# Fitting a nanobody to a DUF4926 protein

The target, a DUF4926 domain-containing protein from the PVC group, poses a mixed chemical problem. Its site sets negatively charged glutamates among hydrophobic side chains, across β-strands and neighbouring loops. A binder has to cover nonpolar surface while leaving polar groups with partners or access to water.

Target sequence: MVLSDWSPPFPTLLEAQGMFHEYDVVELTKALSESLRVGTRGAIVMVYPGAQPEYEVEFVDELGQTIAVCTVSPDKIRLTTDAAQ

Starting nanobody: DVQLVESGGGLVHPGGSLRLSCAASGRTFSIAAMGWFRQAPGKDREFVAAIIWRSGRTYYADSVQGRFTISRDNDKNSVYLQMNSLKPEDTAVYYCAAETETIFTMSAGEWDYWGRGTQVTVSS

Predicted structure:
Amino acid sequence: MVLSDWSPPFPTLLEAQGMFHEYDVVELTKALSESLRVGTRGAIVMVYPGAQPEYEVEFVDELGQTIAVCTVSPDKIRLTTDAAQ
Amino acid sequence: DVQLVESGGGLVHPGGSLRLSCAASGRTFSIAAMGWFRQAPGKDREFVAAIIWRSGRTYYADSVQGRFTISRDNDKNSVYLQMNSLKPEDTAVYYCAAETETIFTMSAGEWDYWGRGTQVTVSS
Repeated sequence: MVLSDWSPPFPTLLEAQGMFHEYDVVELTKALSESLRVGTRGAIVMVYPGAQPEYEVEFVDELGQTIAVCTVSPDKIRLTTDAAQ
Repeated sequence: DVQLVESGGGLVHPGGSLRLSCAASGRTFSIAAMGWFRQAPGKDREFVAAIIWRSGRTYYADSVQGRFTISRDNDKNSVYLQMNSLKPEDTAVYYCAAETETIFTMSAGEWDYWGRGTQVTVSS
């Protein structure tokens, strides 16, 4: 055994390059189904790290009720720009 | 191809408890989520609870939060719905459902596989 078993990328460096983090508020940039259209908002509840990261997102309706939970690639979501706060 | 069989329904008095079971068979390695829906007469089928296979996270309709618990038995390819503090408005046919894509929704129309249903009646 010549080398240690792993050297994972540090999340902070990947975060600085535009990756998403647990509890980020996001919206769909591509439709996933009839009920999950572009602009549907959600929150990241799990990050699956790796060379091609995936995100478990809890999507909500306009009343804040959960309508779906999906695992999506980062190209299907973006941080929400809603400034209503 | 996944087959789902529910059991555990019945008649119970208000405030009582029931435990529903759903056994999955067939191509169970492809299951990404399992859950429960219910349908009262003359109403649409509505989401009750789900569990995500990859994360183990559970999700509940507001109307059952705190009273119902979904769980799974990894060895038996089964999910369970423990229903406590039952109310007459919980009376419905309860359906087990399974999703094999990475997408599950609270909409019944977007789930791939369904059981035949089991009747739960909450009545004095």

All structures and binding effects here are computed predictions, not experimental findings. Numbering runs sequentially along each chain, without an antibody scheme.

The nanobody meets the target through two loops, CDR2 and CDR3. Each round edits the working design, the best nanobody so far, and is judged against it.

## Round 1: Arg54 and Ser55

What is the net effect on binding of editing Arg54 to Leu and Ser55 to Asn in CDR2?

Result: A predicted net loss, so the starting design stays. Arg54 lies against target Tyr48 and forms a salt bridge with target Glu54, while Ser55 touches target Met46 and hydrogen-bonds to target Glu56. Leucine cannot pair with a charge, which may contribute, but the variant has no reliable pose and the edits are tested together.

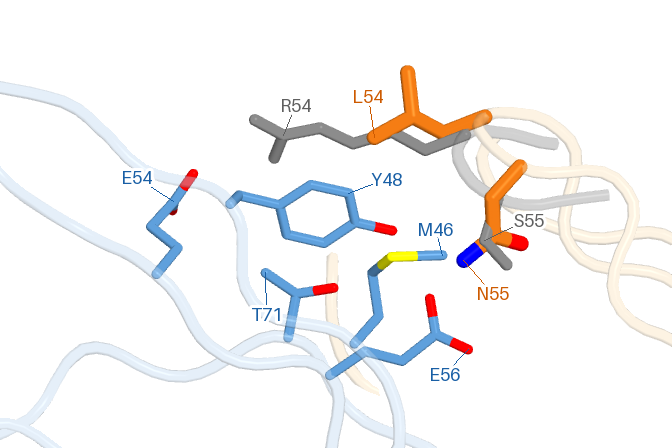
Arg54 to Leu and Ser55 to Asn on the earlier pose, with old side chains gray, new ones orange, and target residues, including Tyr48, Glu54 and Glu56, blue. Dashes in these pictures mark polar contacts in a single prediction; only those that persist from model to model count as bonds in the text.

## Round 2: Arg57

Would Arg57 to Trp in CDR2 count as an affinity-maturing edit?

Result: No, it erodes predicted affinity and is dropped. Arg57 rests on target Val45 and pairs with the charge of target Glu56. Tryptophan is neutral, broad and rigid, and may be hard to accommodate here, though the variant's placement is uncertain.

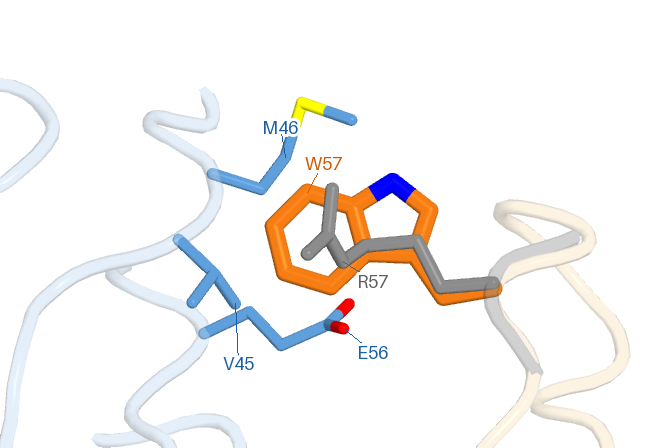
Arg57 to Trp on the earlier pose, near target Val45, Met46 and Glu56.

## Round 3: Arg54 and Met106

What do Arg54 to Val and Met106 to Gln do to the interaction?

Result: They loosen the modelled interaction and are not kept. Valine cannot preserve the salt bridge to target Glu54. Met106, in CDR3, leans on target Thr66 and shares a backbone hydrogen bond with target Ile67, and glutamine makes that position more polar. Without a dependable pose, either edit could be responsible.

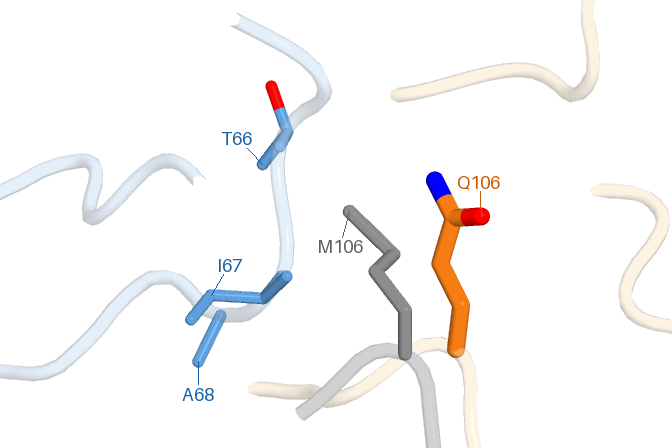
Met106 to Gln beside target Thr66, Ile67 and Ala68.

## Round 4: Phe104

What is the expected effect of Phe104 to Leu in CDR3?

Result: Little or no effect is expected, and Phe104 stays. Leucine preserves the backbone hydrogen bond to target Val69 but gives up the ring's packing against it, and binder Thr105 loses touch with target Ala68. That packing appears dispensable in this pose.

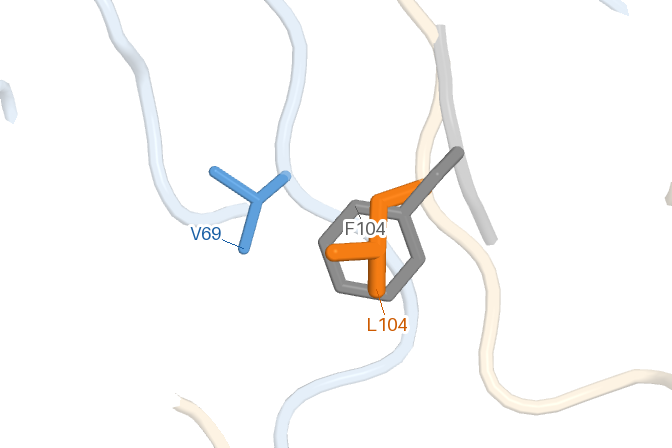
Phe104 to Leu beside target Val69.

## Round 5: Phe104

What is the net effect of editing Phe104 to Pro?

Result: A large net loss in predicted binding, and the edit is dropped. Proline lacks a backbone NH and restricts the chain's shape. No clear pose emerges, but the contrast with leucine suggests that it disrupts the backbone pairing with target Val69.

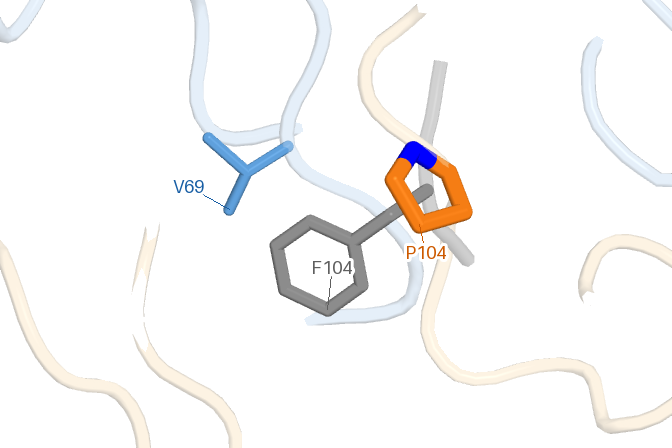
Phe104 to Pro on the earlier pose, next to target Val69.

## Round 6: Arg57

Would Arg57 to Gly mature affinity?

Result: No, predicted affinity stays about flat, and Arg57 remains. Glycine gives up the contacts with target Val45 and Glu56 and makes no lasting replacement. The salt bridge therefore seems to add little here, perhaps because water competes for the charges. Tryptophan's loss in round 2 more likely reflects bulk than missing charge.

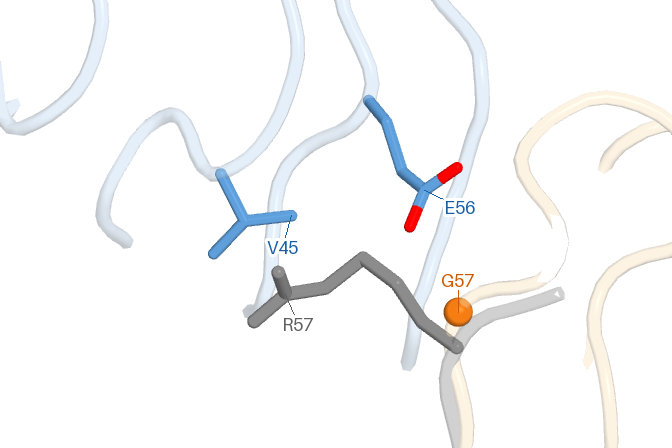
Arg57 to Gly near target Val45 and Glu56.

## Round 7: Phe104 and Met106

What do Phe104 to Arg and Met106 to Ile do to the interaction?

Result: They are predicted to loosen it and are set aside. Arginine brings a charge where the ring meets hydrophobic target Val69, and isoleucine branches close to the backbone that pairs with target Ile67. Either could interfere, but the variant cannot be placed with confidence.

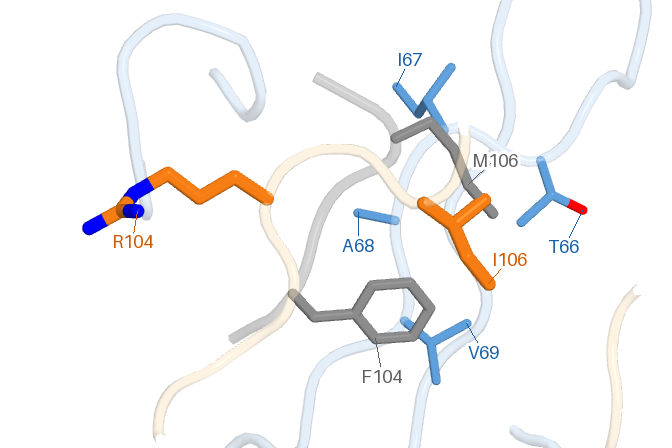
Phe104 to Arg and Met106 to Ile along target Thr66 through Val69.

## Round 8: Arg54 and Phe104

What effect is expected from Arg54 to Ser with Phe104 to Gly?

Result: They are expected to diminish binding greatly, and neither is kept. Serine lacks the charge to pair with target Glu54, while glycine removes the ring from target Val69 and adds flexibility. Both loops may lose their hold, though no trustworthy pose confirms it.

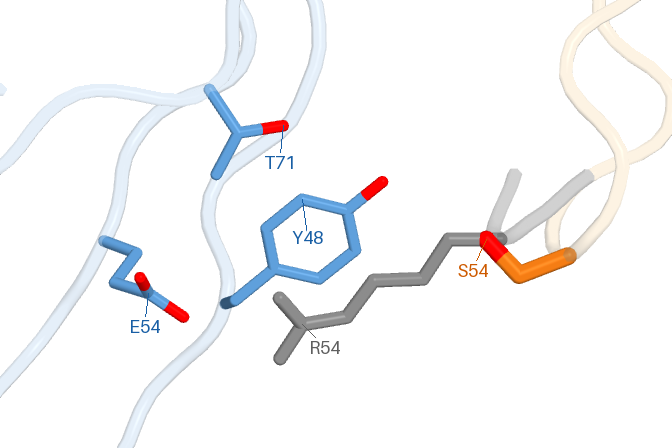
Arg54 to Ser on the earlier pose, near target Tyr48, Glu54 and Thr71.

## Round 9: Thr102 and Thr105

What is the net effect of editing Thr102 to Ile and Thr105 to Leu in CDR3?

Result: A large net gain in predicted binding, and both edits enter the working design. Thr102 hydrogen-bonds to the backbone of target Thr71, whereas Ile102 settles against target Leu32, Leu36 and Cys70. Thr105 touches target Ala68, whereas Leu105 rests on target Thr66 and bonds backbone to backbone with target Ile67.

The pose shifts as well. The backbone bond to target Val69 passes from binder Phe104 to Ile103, which leaves target Cys70. Binder Arg57 and Tyr59 move their polar contacts from target Glu56 to Glu58. Covering the hydrophobic patch while keeping backbone pairing plausibly explains the gain, but neither edit can take sole credit.

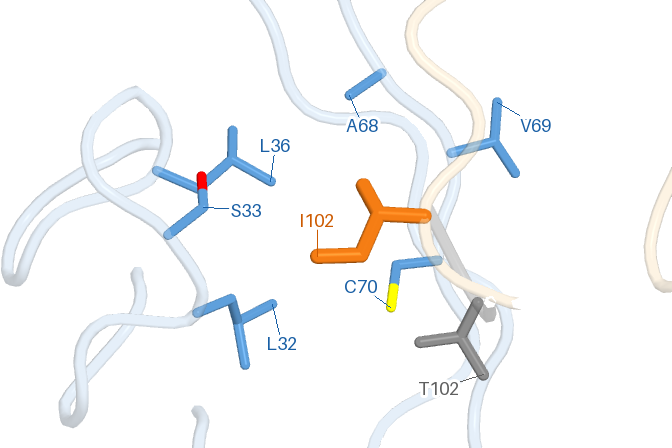
Thr102 to Ile, with the old binder laid onto the new pose, near target Leu32, Leu36 and Cys70.

## Round 10: Ile103

Is Ile103 to Leu in CDR3 an affinity-maturing edit?

Result: No, it sharply erodes computed affinity, so Ile103 stays. Both residues lie against target Val69 and hydrogen-bond to its backbone, so the contacts do not explain the loss. One possibility is that isoleucine's β-branch favors the extended shape needed for strand pairing.

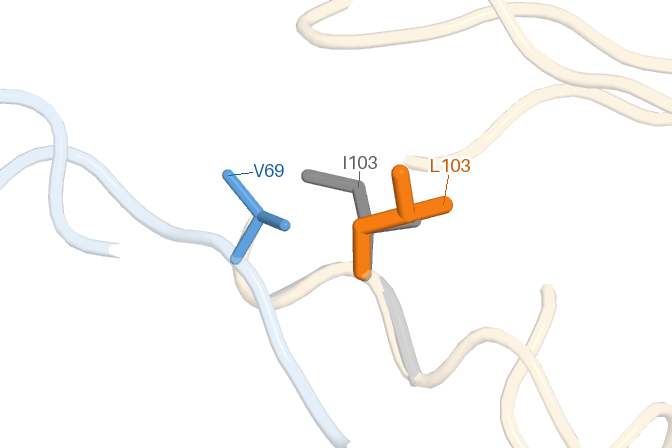
Ile103 to Leu beside target Val69.

## Round 11: Arg57 and Phe104

What do Arg57 to Gln and Phe104 to Trp do to the interaction?

Result: They greatly loosen the modelled interaction and are dropped. In the shifted pose, Arg57 forms a salt bridge with target Glu58, and Phe104 sits against target Ser35, Leu36 and Ala68. Glutamine removes the charge and tryptophan may crowd that surface, but the variant's pose is unresolved and the effects cannot be separated.

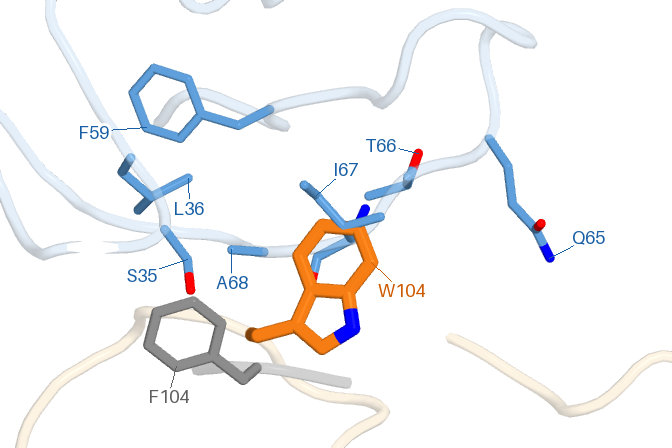
Phe104 to Trp on the earlier pose, among target residues including Ser35, Leu36 and Ala68.

## Round 12: Met106

What is the expected effect of Met106 to Tyr?

Result: It is expected to enhance binding, and Tyr106 joins the working design. Since the shift, Met106 has no persistent contact with the target, and tyrosine only grazes target Thr66. So faint a contact leaves the gain largely unexplained.

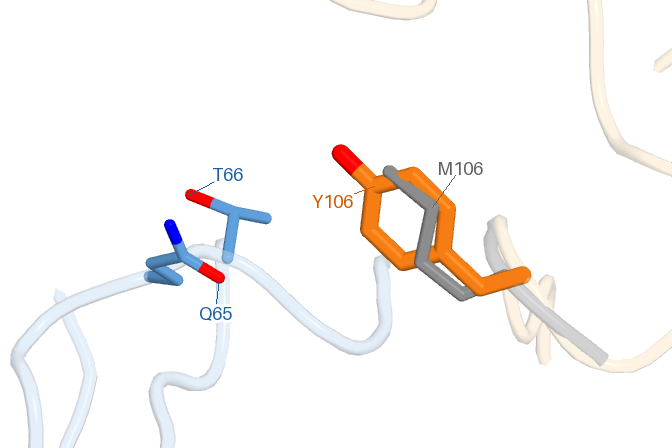
Met106 to Tyr near target Gln65 and Thr66.

## Round 13: Ile102

What is the net effect of editing Ile102 to Leu?

Result: A predicted net loss in binding, so Ile102 remains. Leucine still reaches target Leu32, Leu36 and Cys70, but neighbouring binder Ile103 stops packing against target Val69. Moving the side chain's branch point may nudge the loop out of its close fit.

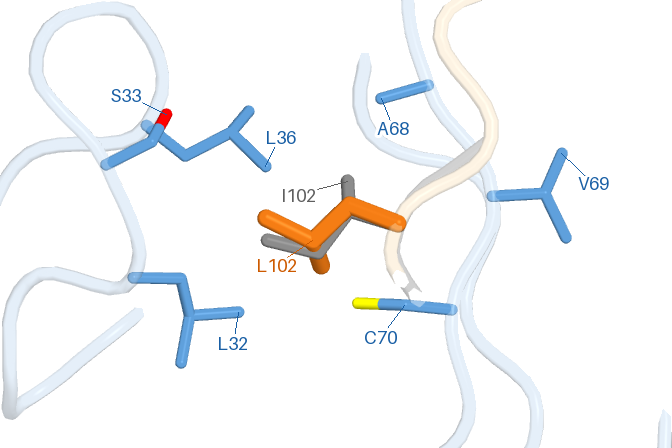
Ile102 to Leu near target Leu32, Leu36, Val69 and Cys70.

## Round 14: Arg54 and Ile103

Would Arg54 to Phe with Ile103 to Leu mature affinity?

Result: No, predicted affinity falls steeply, and the pair is discarded. Phenylalanine cannot form the salt bridge to target Glu54, and the variant finds no convincing pose. Ile103 to Leu already causes a large loss alone in round 10, so this says little about position 54.

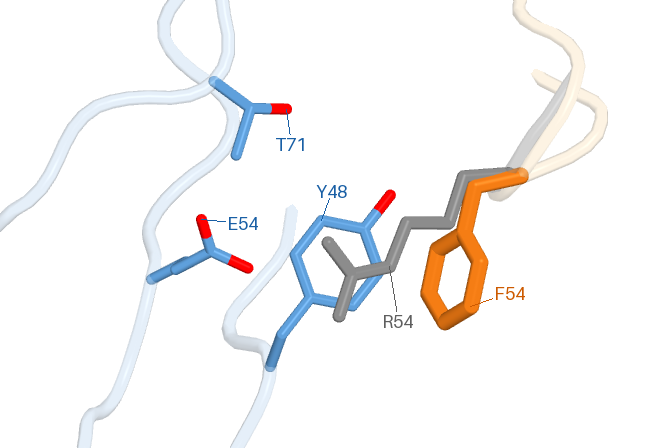
Arg54 to Phe on the earlier pose, near target Tyr48, Glu54 and Thr71.

## Round 15: Ser55

What does Ser55 to Asn alone do to the interaction?

Result: It loosens the predicted interaction, and Ser55 stays. Serine hydrogen-bonds to target Glu56 and, through its backbone, to target Tyr48. Asparagine still touches target Met46 and both packs against and bonds to Tyr48, but loses the link to Glu56. The small hydroxyl seems the better partner for that carboxylate.

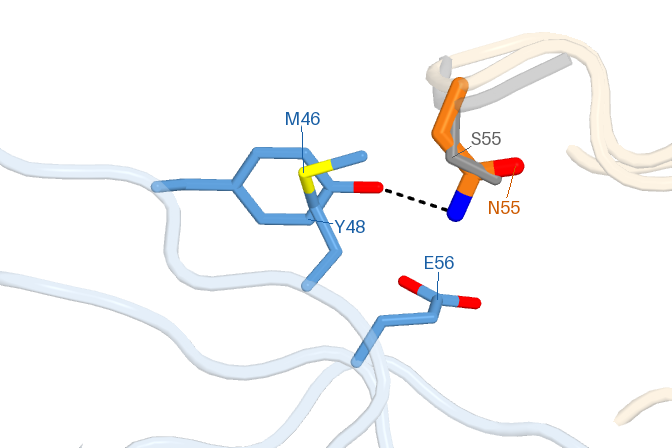
Ser55 to Asn among target Met46, Tyr48 and Glu56.

## Round 16: Ile52 and Arg54

What effect is expected from Ile52 to Arg with Arg54 to Tyr in CDR2?

Result: They are expected to diminish binding greatly, leaving the working design unchanged. Ile52 gives target Val69 a nonpolar partner, a role that probably suits arginine poorly, and tyrosine forfeits the charge pairing with target Glu54. With no reliable pose, each edit's share is unknown.

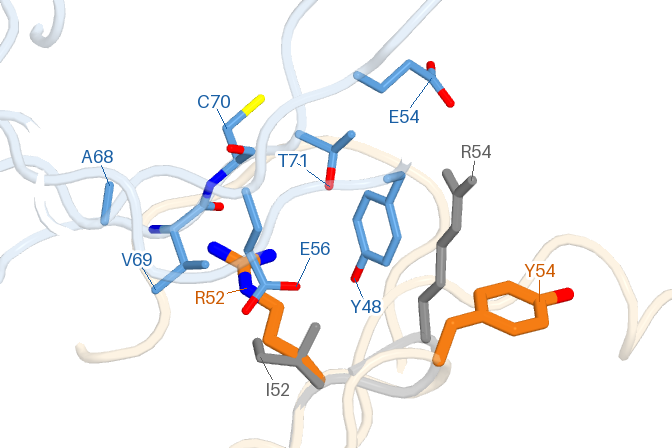
Ile52 to Arg and Arg54 to Tyr on the earlier pose, near target Tyr48, Glu54, Glu56 and Val69.

## What this target wants

The best design overall carries Thr102 to Ile, Thr105 to Leu and Met106 to Tyr. It is predicted to bind far better than the start, with a confidently modelled interface.

Final nanobody: DVQLVESGGGLVHPGGSLRLSCAASGRTFSIAAMGWFRQAPGKDREFVAAIIWRSGRTYYADSVQGRFTISRDNDKNSVYLQMNSLKPEDTAVYYCAAETEIIFLYSAGEWDYWGRGTQVTVSS

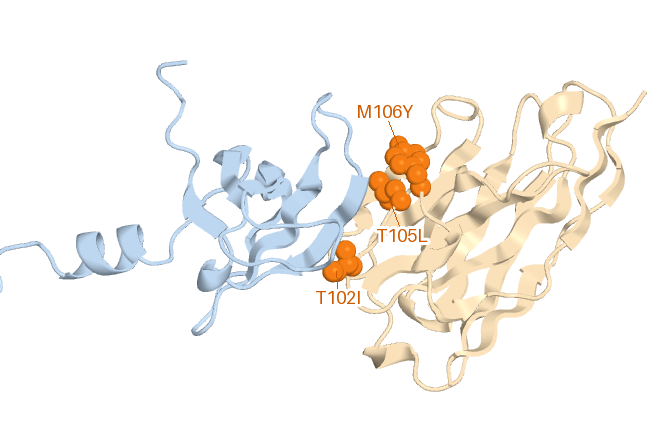
The final complex, with the target pale blue, the binder pale orange and side chains that differ from the start as orange spheres.

The predictions favor a hydrophobic CDR3 whose backbone pairs with the target strand, Ile103 with target Val69 and Leu105 with target Ile67. Binder Ile102 covers target Leu32, Leu36 and Cys70, while Phe104 lies on target Ser35, Leu36 and Ala68. Isoleucine is preferred to leucine at 102 and especially at 103, and tyrosine to methionine at 106, for unclear reasons.

In CDR2, they favor a small hydroxyl at 55 facing target Glu56. The best design also keeps Ile52 on target Val69, Arg54 paired with target Glu54, and Arg57 and Tyr59 with target Glu58. The evidence for these is weaker: positions 52 and 54 change only alongside other edits, Tyr59 is untested, and Arg57 appears dispensable in the starting pose.

The predictions argue against proline at 104 and tryptophan at 57, at least in that starting pose. They also advise caution in replacing Arg54, since every variant lacking it fares worse.